The target is the elongation factor EFG domain-containing protein from Variovorax.

Target sequence: MFAEDPLIKYPLRQSLLPGAEGLAVFAQRGPVDWLSRPDQYMFICEGRGGRIYAANEVALEEAQQLIRDAHGDQVVSRDPEIHTFVDPELDALVEPIMFLRLKSPRAYATVLRDELDRRRADVREEDLQRHDVVIRAEVRLADLMGYAKAALQMSNGSAVIWNWLLRYGMA

Starting minibinder sequence: GDDDDGPPRYFTLYLRRRDDPAIKLLAEVVVRSGRRLLRIVARLRRQGYDVRFEDEPAAEAYLARAR

The two are predicted to dock like this:
């Protein structure tokens, strides 16, 4: 399989191309250490440009900001893409399944849970504490995109989300 | 030809979900025959994906060998 692929842990990826006077940004091939936080994202110069490899959407947003601050319009971004592959034994698409841990004031538990259900999350645990709720779920990355922003809006800025790649699986 | 007898060929697919076209997926595919590649693409389309190849000429040439 692809067990030896060190980039498999970064399911969210975004191609970058040279912009105005941007060729120097991509002159040296390979990982760019000062623009990388390997537990969350890597920036790698490859092909005619580069690519951000990110563990999740928040990590991608952090990487985008870091690169924008460093290079500005010397870099042109393409749309992010979720990395998947077709399992050669099953001839079926496998895609990133994310684990999500959400913590919020208890008042927002219902609205936050309803949105996860709408996104077809498999809620594994909903722990109602004295003042807070903690929700743990498994969800396809494709269905999780945008949830962090939505959760912040629905919780008046108080929700905190952690998520990470659990596995690649069939939907 | 047997679907599993050829040398492996690698293709990249760009997928978009019909029900949420803002979400873009990139799928890596390894096949040993054009017939299997056709089957995979047909399956993805039935599952609601718009499927495009990264290298359309290479894919067309490979698929032509299945016919």
């Amino acid at each position: 399989m692809f067990a030896e692929d060190p980039l498999i842990k970064y399911p969210l990826r975004q191609s970058l191309l040279p912009g105005a006077e941007g060729l120097a940004v991509f002159a040296q091939r390979g990982p760019v250490d000062w623009l990388s936080r390997p537990d969350q994202y890597m920036f790698i110069c490859e092909g005619r440009g580069g690519r951000i490899y990110a563990a999740n959407e928040v990590a991608l947003e952090e990487a985008q900001q870091l690169i924008r601050d460093a290079h500005g319009d010397q870099v042109v971004s393409r749309d992010p893409e979720i990395h998947t592959f077709v399992d050669p034994e099953l001839d079926a698409l496998v895609e990133p399944i994310m684990f999500l841990r959400l913590k919020s004031p208890r008042a927002y538990a219902t609205v936050l849970r309803d949105e996860l259900d709408r996104r077809r999350a498999d809620v594994r645990e909903e722990d109602l504490q004295r003042h807070d709720v903690v929700i743990r779920a498994e969800v396809r990355l494709a269905d999780l995109m945008g949830y962090a922003k939505a959760a912040l809006q629905m919780s008046n800025g108080s929700a905190v989300i952690w998520n990470w790649l659990l596995r690649y699986g069939m939907a | 030809g047997d679907d599993d007898d050829g040398p492996p060929r690698y293709f990249t697919l760009y997928l978009r979900r019909r029900d949420d076209p803002a979400i873009k997926l990139l799928a890596e595919v390894v096949v040993r025959s054009g017939r299997r590649l056709l089957r995979i693409v047909a399956r993805l389309r039935r599952q609601g994906y718009d499927v495009r190849f990264e290298d359309e000429p290479a894919a067309e040439a490979y698929l032509a060998r299945a016919r």

All structures and binding outcomes here are computed predictions, and none has been tested by experiment.

The first variant is E28T. In strand 2 of the binder, E28 lies against target H83 and hydrogen-bonds to it, while its backbone pairs with target T84 and V86. With E28T introduced, predicted affinity for the target falls, so the starting design remains the current lead. Threonine keeps the backbone pairing but loses H83, probably because it is too short to reach. Binder K24 also shifts its salt bridge from target D79 to E81.

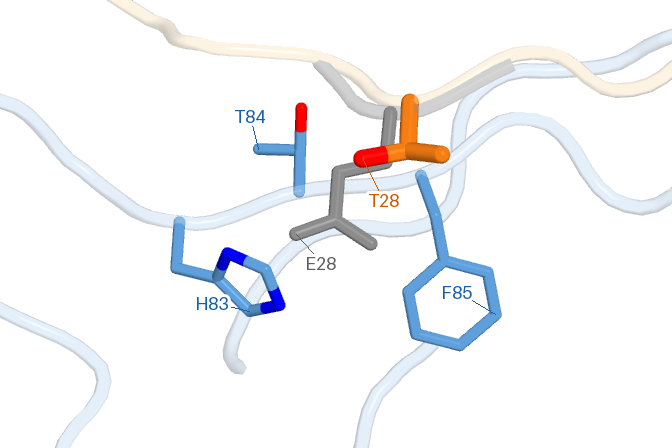
E28T is shown with the old side chain in gray, the new one in orange, and target H83, T84 and F85 in blue. The close-ups each come from a single predicted structure, whose polar contacts are dashed; some don't hold up in repeat predictions, and the text doesn't count them.

R39D changes a residue in binder helix 1 that forms a salt bridge with target D91. If this edit is made, the binder is expected to bind worse than the current lead. D39 finds no lasting partner, and binder R43 forms a salt bridge with D91 instead. Placing an acid near the target's aspartate likely costs more than that rearrangement recovers.

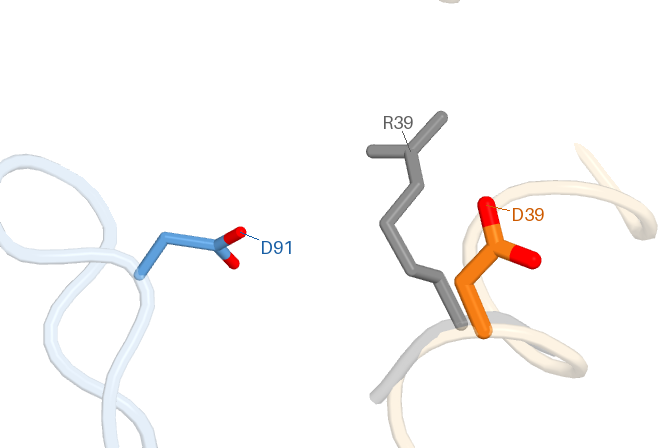
R39D is shown with target D91.

A58E alters binder helix 2, where the alanine has no persistent contact with the target. Predicted binding after A58E is on par with that of the current lead, and the edit is not kept. The glutamate also stays out of the interface, which probably explains why its charge matters so little.

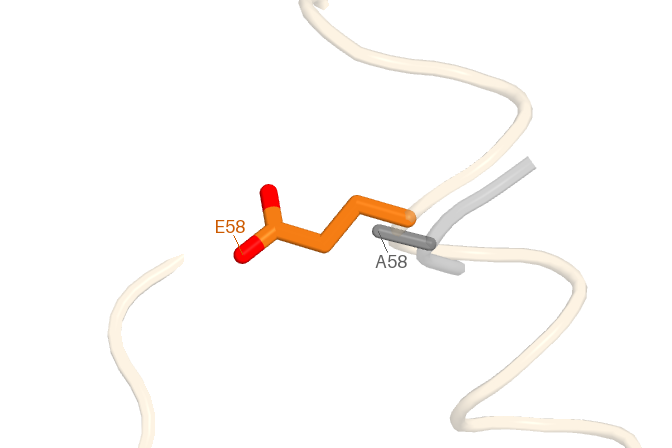
A58E is shown with no target residue near enough to draw.

Y14R replaces a tyrosine in binder strand 1 that rests against target E81. When Y14R is introduced into the current lead, modelled binding improves, and the edit is carried forward. The arginine forms a salt bridge with E81. It also comes near the positive charge of target R78, but the attraction to the glutamate seems to outweigh that repulsion.

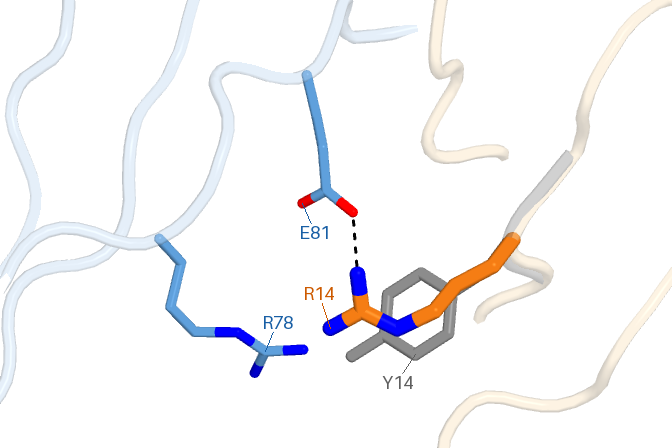
Y14R is shown with target R78 and E81.

K24F edits binder strand 2, where the lysine lies along target D79, forms a salt bridge with it, and pairs its backbone with target I82. The binder bearing K24F is predicted to engage the target less tightly than the current lead does. Phenylalanine still touches D79 and keeps the backbone bond, but the salt bridge goes. Elsewhere, binder E54 pairs with target R78, and binder L44 leaves target L93. A wholly nonpolar ring is plausibly a poor neighbor for this acidic stretch of the target.

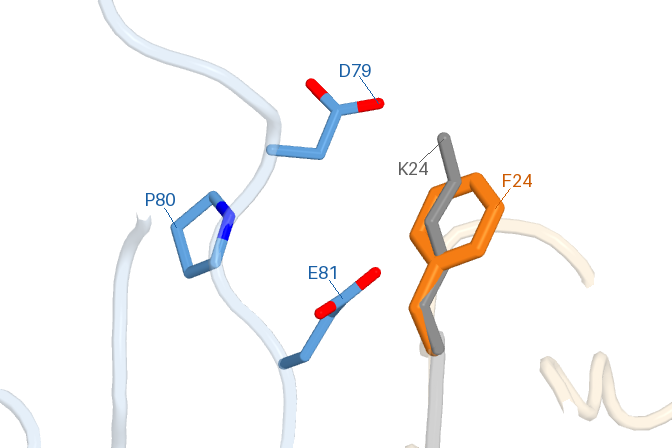
K24F is shown with target D79, P80 and E81.

K24H replaces the same lysine, the partner of target D79. In the presence of K24H, predicted binding appears unaffected, and the current lead keeps K24. Histidine touches target D79 and E81 and retains the backbone bond to I82, without a salt bridge. The bridge itself therefore looks dispensable, provided the side chain is polar enough to sit among the acids.

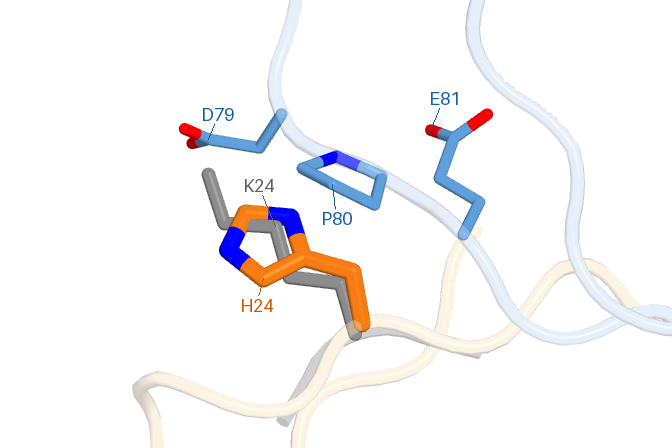
K24H is shown beside target D79, P80 and E81.

P7E falls in a loop near the binder's N-terminus, where the proline makes no sustained contact with the target. With P7E introduced, computed affinity rises, and the current lead becomes P7E/Y14R. The glutamate has no stable target partner either, so the contacts do not explain the gain.

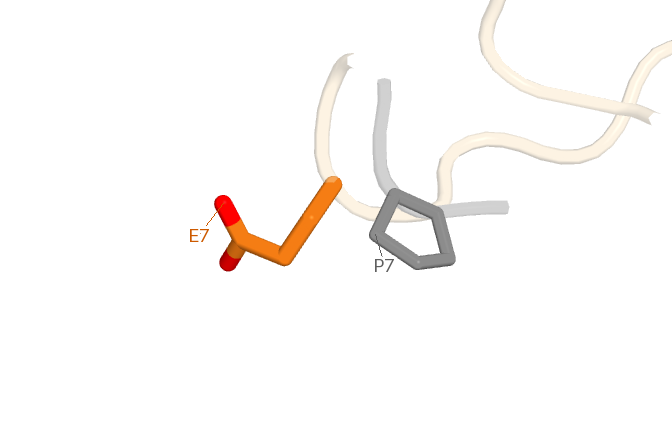
P7E is shown with no target residue within drawing range.

R14P replaces the binder arginine that forms a salt bridge with target E81. If R14P is made, the binder is predicted to bind far worse than the current lead. Proline loses hold of the target, and binder R36 gives up a hydrogen bond to the backbone of target P88, although binder A27 gains a backbone hydrogen bond to target T84. Besides removing the charge pair, proline lacks a backbone NH and may distort strand 1.

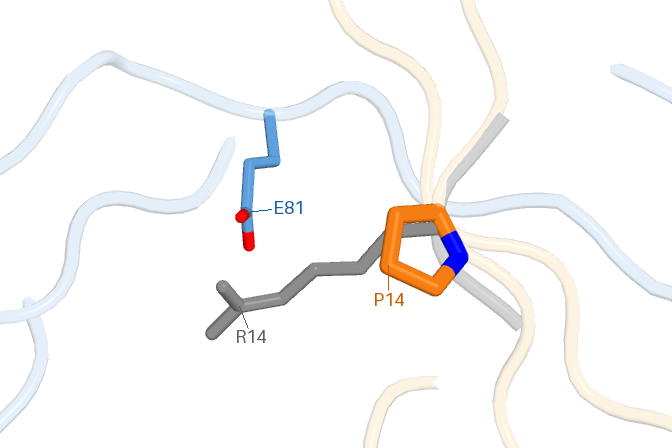
R14P is shown with target E81.

K24R puts another basic residue in place of the binder lysine paired with target D79. Modelled binding after K24R is about level with that of the current lead, which stays as it is. Arginine preserves the salt bridge and the backbone bond to target I82, and also reaches target E81. It seems to do the same job as lysine, with little benefit from the extra reach.

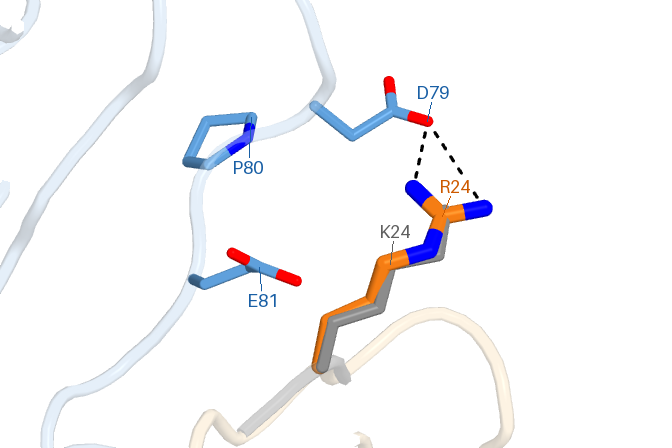
K24R is shown with target D79, P80 and E81.

L25K changes a leucine in binder strand 2 that sits against target T84 and E95. When L25K is introduced into the current lead, predicted binding holds steady, and the edit is not adopted. Lysine still touches T84 and forms a salt bridge with E95, but it also approaches target R140, which binder R17 no longer sits near. The gains and losses among these mixed charges may roughly cancel.

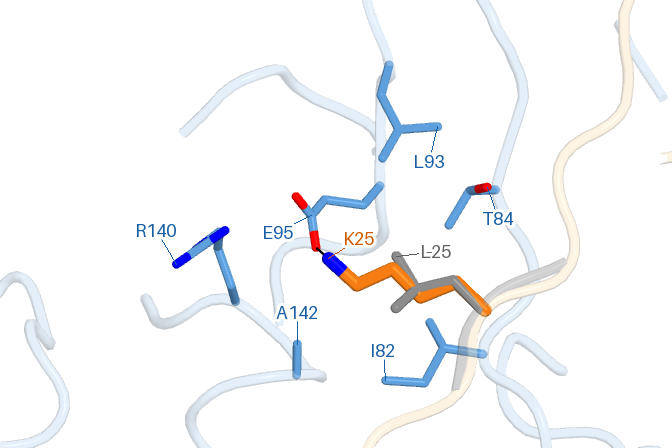
L25K is shown with target I82, T84, L93, E95, R140 and A142.

L26Y edits the next residue of binder strand 2, whose side chain touches target E81 and whose backbone pairs with target I82 and T84. The binder bearing L26Y is predicted to engage the target more tightly, and the current lead becomes P7E/Y14R/L26Y. Tyrosine keeps the backbone pairing, hydrogen-bonds to target R13 and R51, and nestles against both arginines as well as E81, I82 and H83. Binder E28 also regains its hydrogen bond to H83. A large ring with a polar tip likely suits this site because it covers more surface and bonds to groups that leucine cannot.

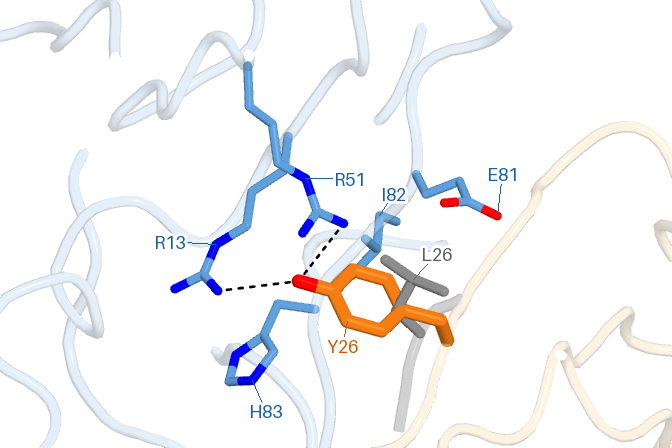
L26Y is shown with target R13, R51, E81, I82 and H83.

Y49F removes the hydroxyl from a tyrosine in binder strand 3 that leans on target L93. In the presence of Y49F, computed binding appears essentially unchanged, and the current lead retains Y49. Phenylalanine meets L93 too, suggesting that the ring supplies this hydrophobic contact and the hydroxyl adds little.

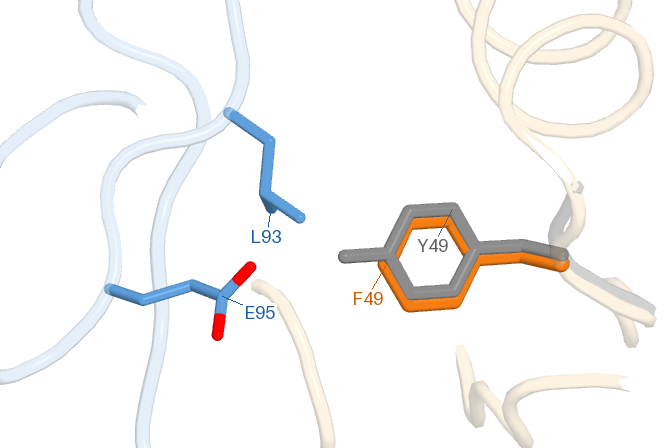
Y49F is shown with target L93 and E95.

E28L replaces the binder glutamate that now touches target F2 and H83, hydrogen-bonds to H83, and pairs its backbone with T84 and V86. With E28L introduced, predicted affinity falls far below that of the current lead. Leucine keeps F2 and the backbone pairing but loses H83. Binder R14 also loses its salt bridge with target E81, and binder Y26 parts from target R13. Together with the threonine result, this suggests that the H83 interaction matters and that backbone pairing alone cannot make up for it.

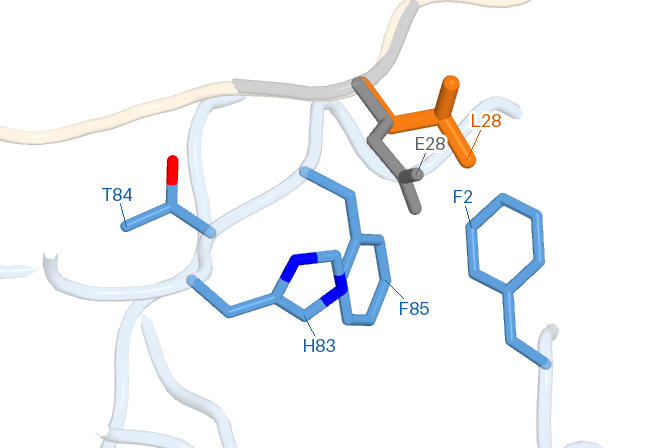
E28L is shown with target F2, H83, T84 and F85.

L15F enlarges a residue in binder strand 1 that contacts target L93. If L15F is made, the binder is expected to bind worse than the current lead. Phenylalanine touches both T84 and L93 of the target, and binder R14 and R17 settle against target E81 and R140, respectively. However, R14 nears the like charge of target R51, and binder E28 loses target H83 and its backbone bond to T84. The bulkier ring may nudge the paired strands apart, so that the added contacts displace more valuable ones.

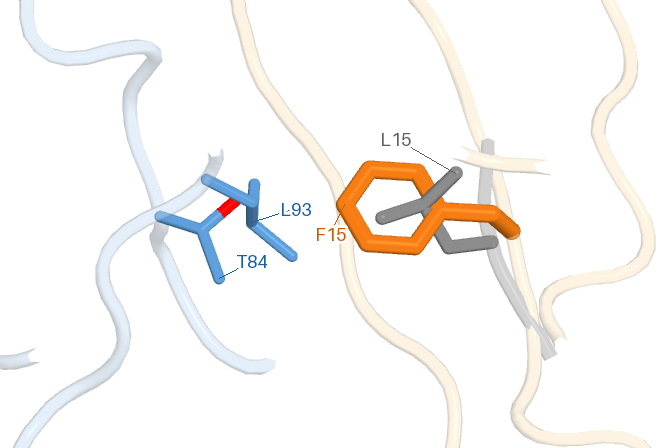
L15F is shown with target T84 and L93.

R17Y changes an arginine in binder strand 1 that forms a salt bridge with target D143 while lying near target R140. Predicted binding after R17Y is far worse than that of the current lead. Tyrosine hydrogen-bonds to target E95 and R140 and touches A142, but the D143 bridge is gone, and binder R14 moves near target R51. The charge pair is apparently worth much more than the new hydrogen bonds and the relief of repulsion from R140.

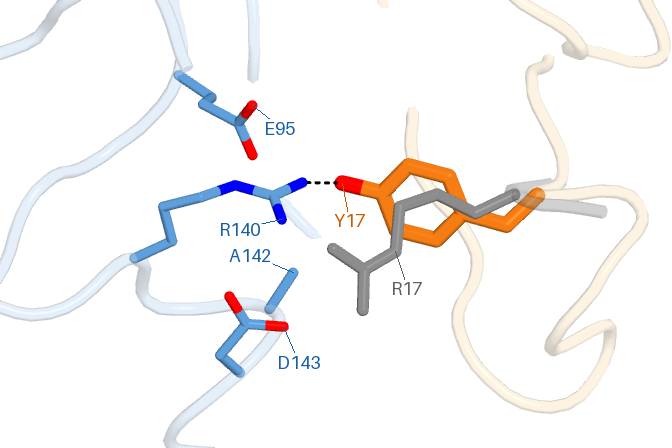
R17Y is shown with target E95, R140, A142 and D143.

E28R reverses the charge of the binder glutamate that lies against target F2 and hydrogen-bonds to H83. When E28R is introduced into the current lead, modelled binding declines sharply. The binder cannot be placed reliably on the target, so no new contacts can be described. A long, positive side chain may be incompatible with this site, in keeping with the preference for glutamate over threonine and leucine.

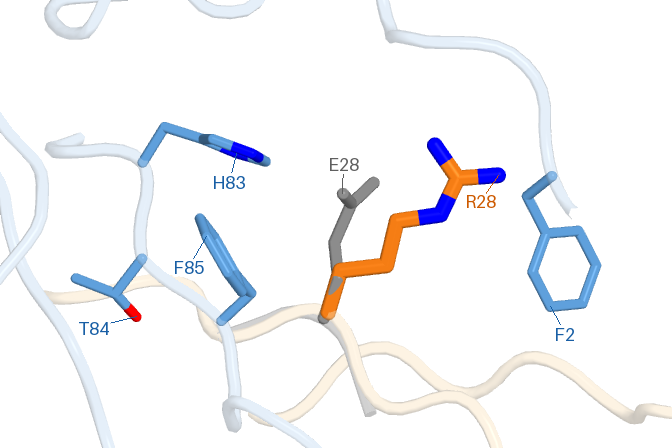
E28R is shown with target F2, H83, T84 and F85.

K24R is tried again, now with Y26 in the binder, where K24 still forms its salt bridge with target D79 and its backbone bond with I82. The binder bearing K24R is predicted to engage the target about as tightly as the current lead does, and the edit is not kept. Arginine retains those interactions and adds contact with target E81. Binder R14 also settles against E81 and approaches target R51. Lysine and arginine again seem interchangeable at position 24.

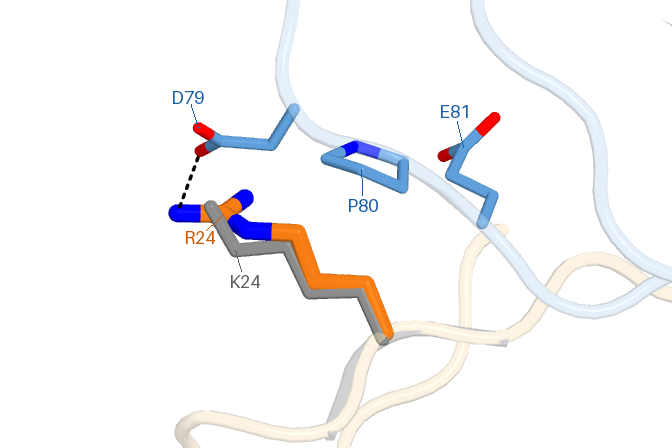
K24R is shown beside target D79, P80 and E81.

The best design overall is P7E/Y14R/L26Y. It is predicted to bind far better than the starting design, and its interface is modelled with confidence.

Final sequence: GDDDDGEPRYFTLRLRRRDDPAIKLYAEVVVRSGRRLLRIVARLRRQGYDVRFEDEPAAEAYLARAR

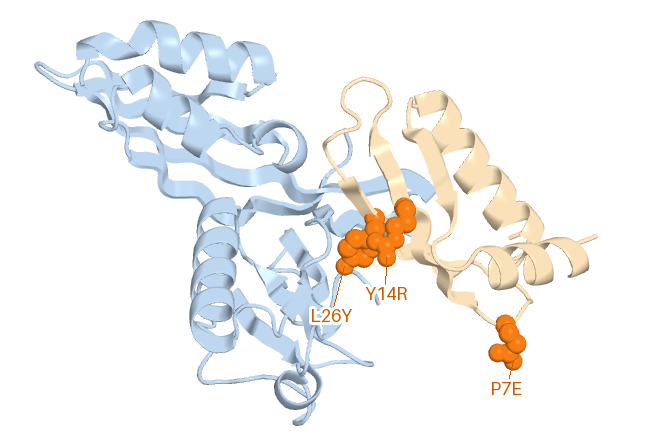
The whole final complex is shown with the target in pale blue, the binder in pale orange, and the side chains of P7E/Y14R/L26Y as orange spheres.

The predictions favor a binder whose strand 2 pairs its backbone with target I82, T84 and V86, with side chains matched to the polar surface alongside. On that strand, they favor tyrosine at binder position 26, reaching target R13 and R51, and glutamate at 28, bonding to target H83. Binder position 24 accepts lysine, arginine or histidine beside target D79, and position 25 accepts leucine or lysine.

Around the strand, they favor arginines facing the target's acids: binder R14 with E81, R17 with D143, and the helix 1 arginines near D91. Binder L15, L44 and an aromatic ring at 49 cover target L93, while binder V29 and I40, neither of them varied, cover target V86. Glutamate at binder position 7 is also favored, for no reason visible in the contacts.

The binder edits to avoid, by these predictions, are an acid at 39, a nonpolar ring at 24, a bulkier ring at 15 and, above all, proline at 14, loss of the salt bridge at 17, or replacement of the glutamate at 28.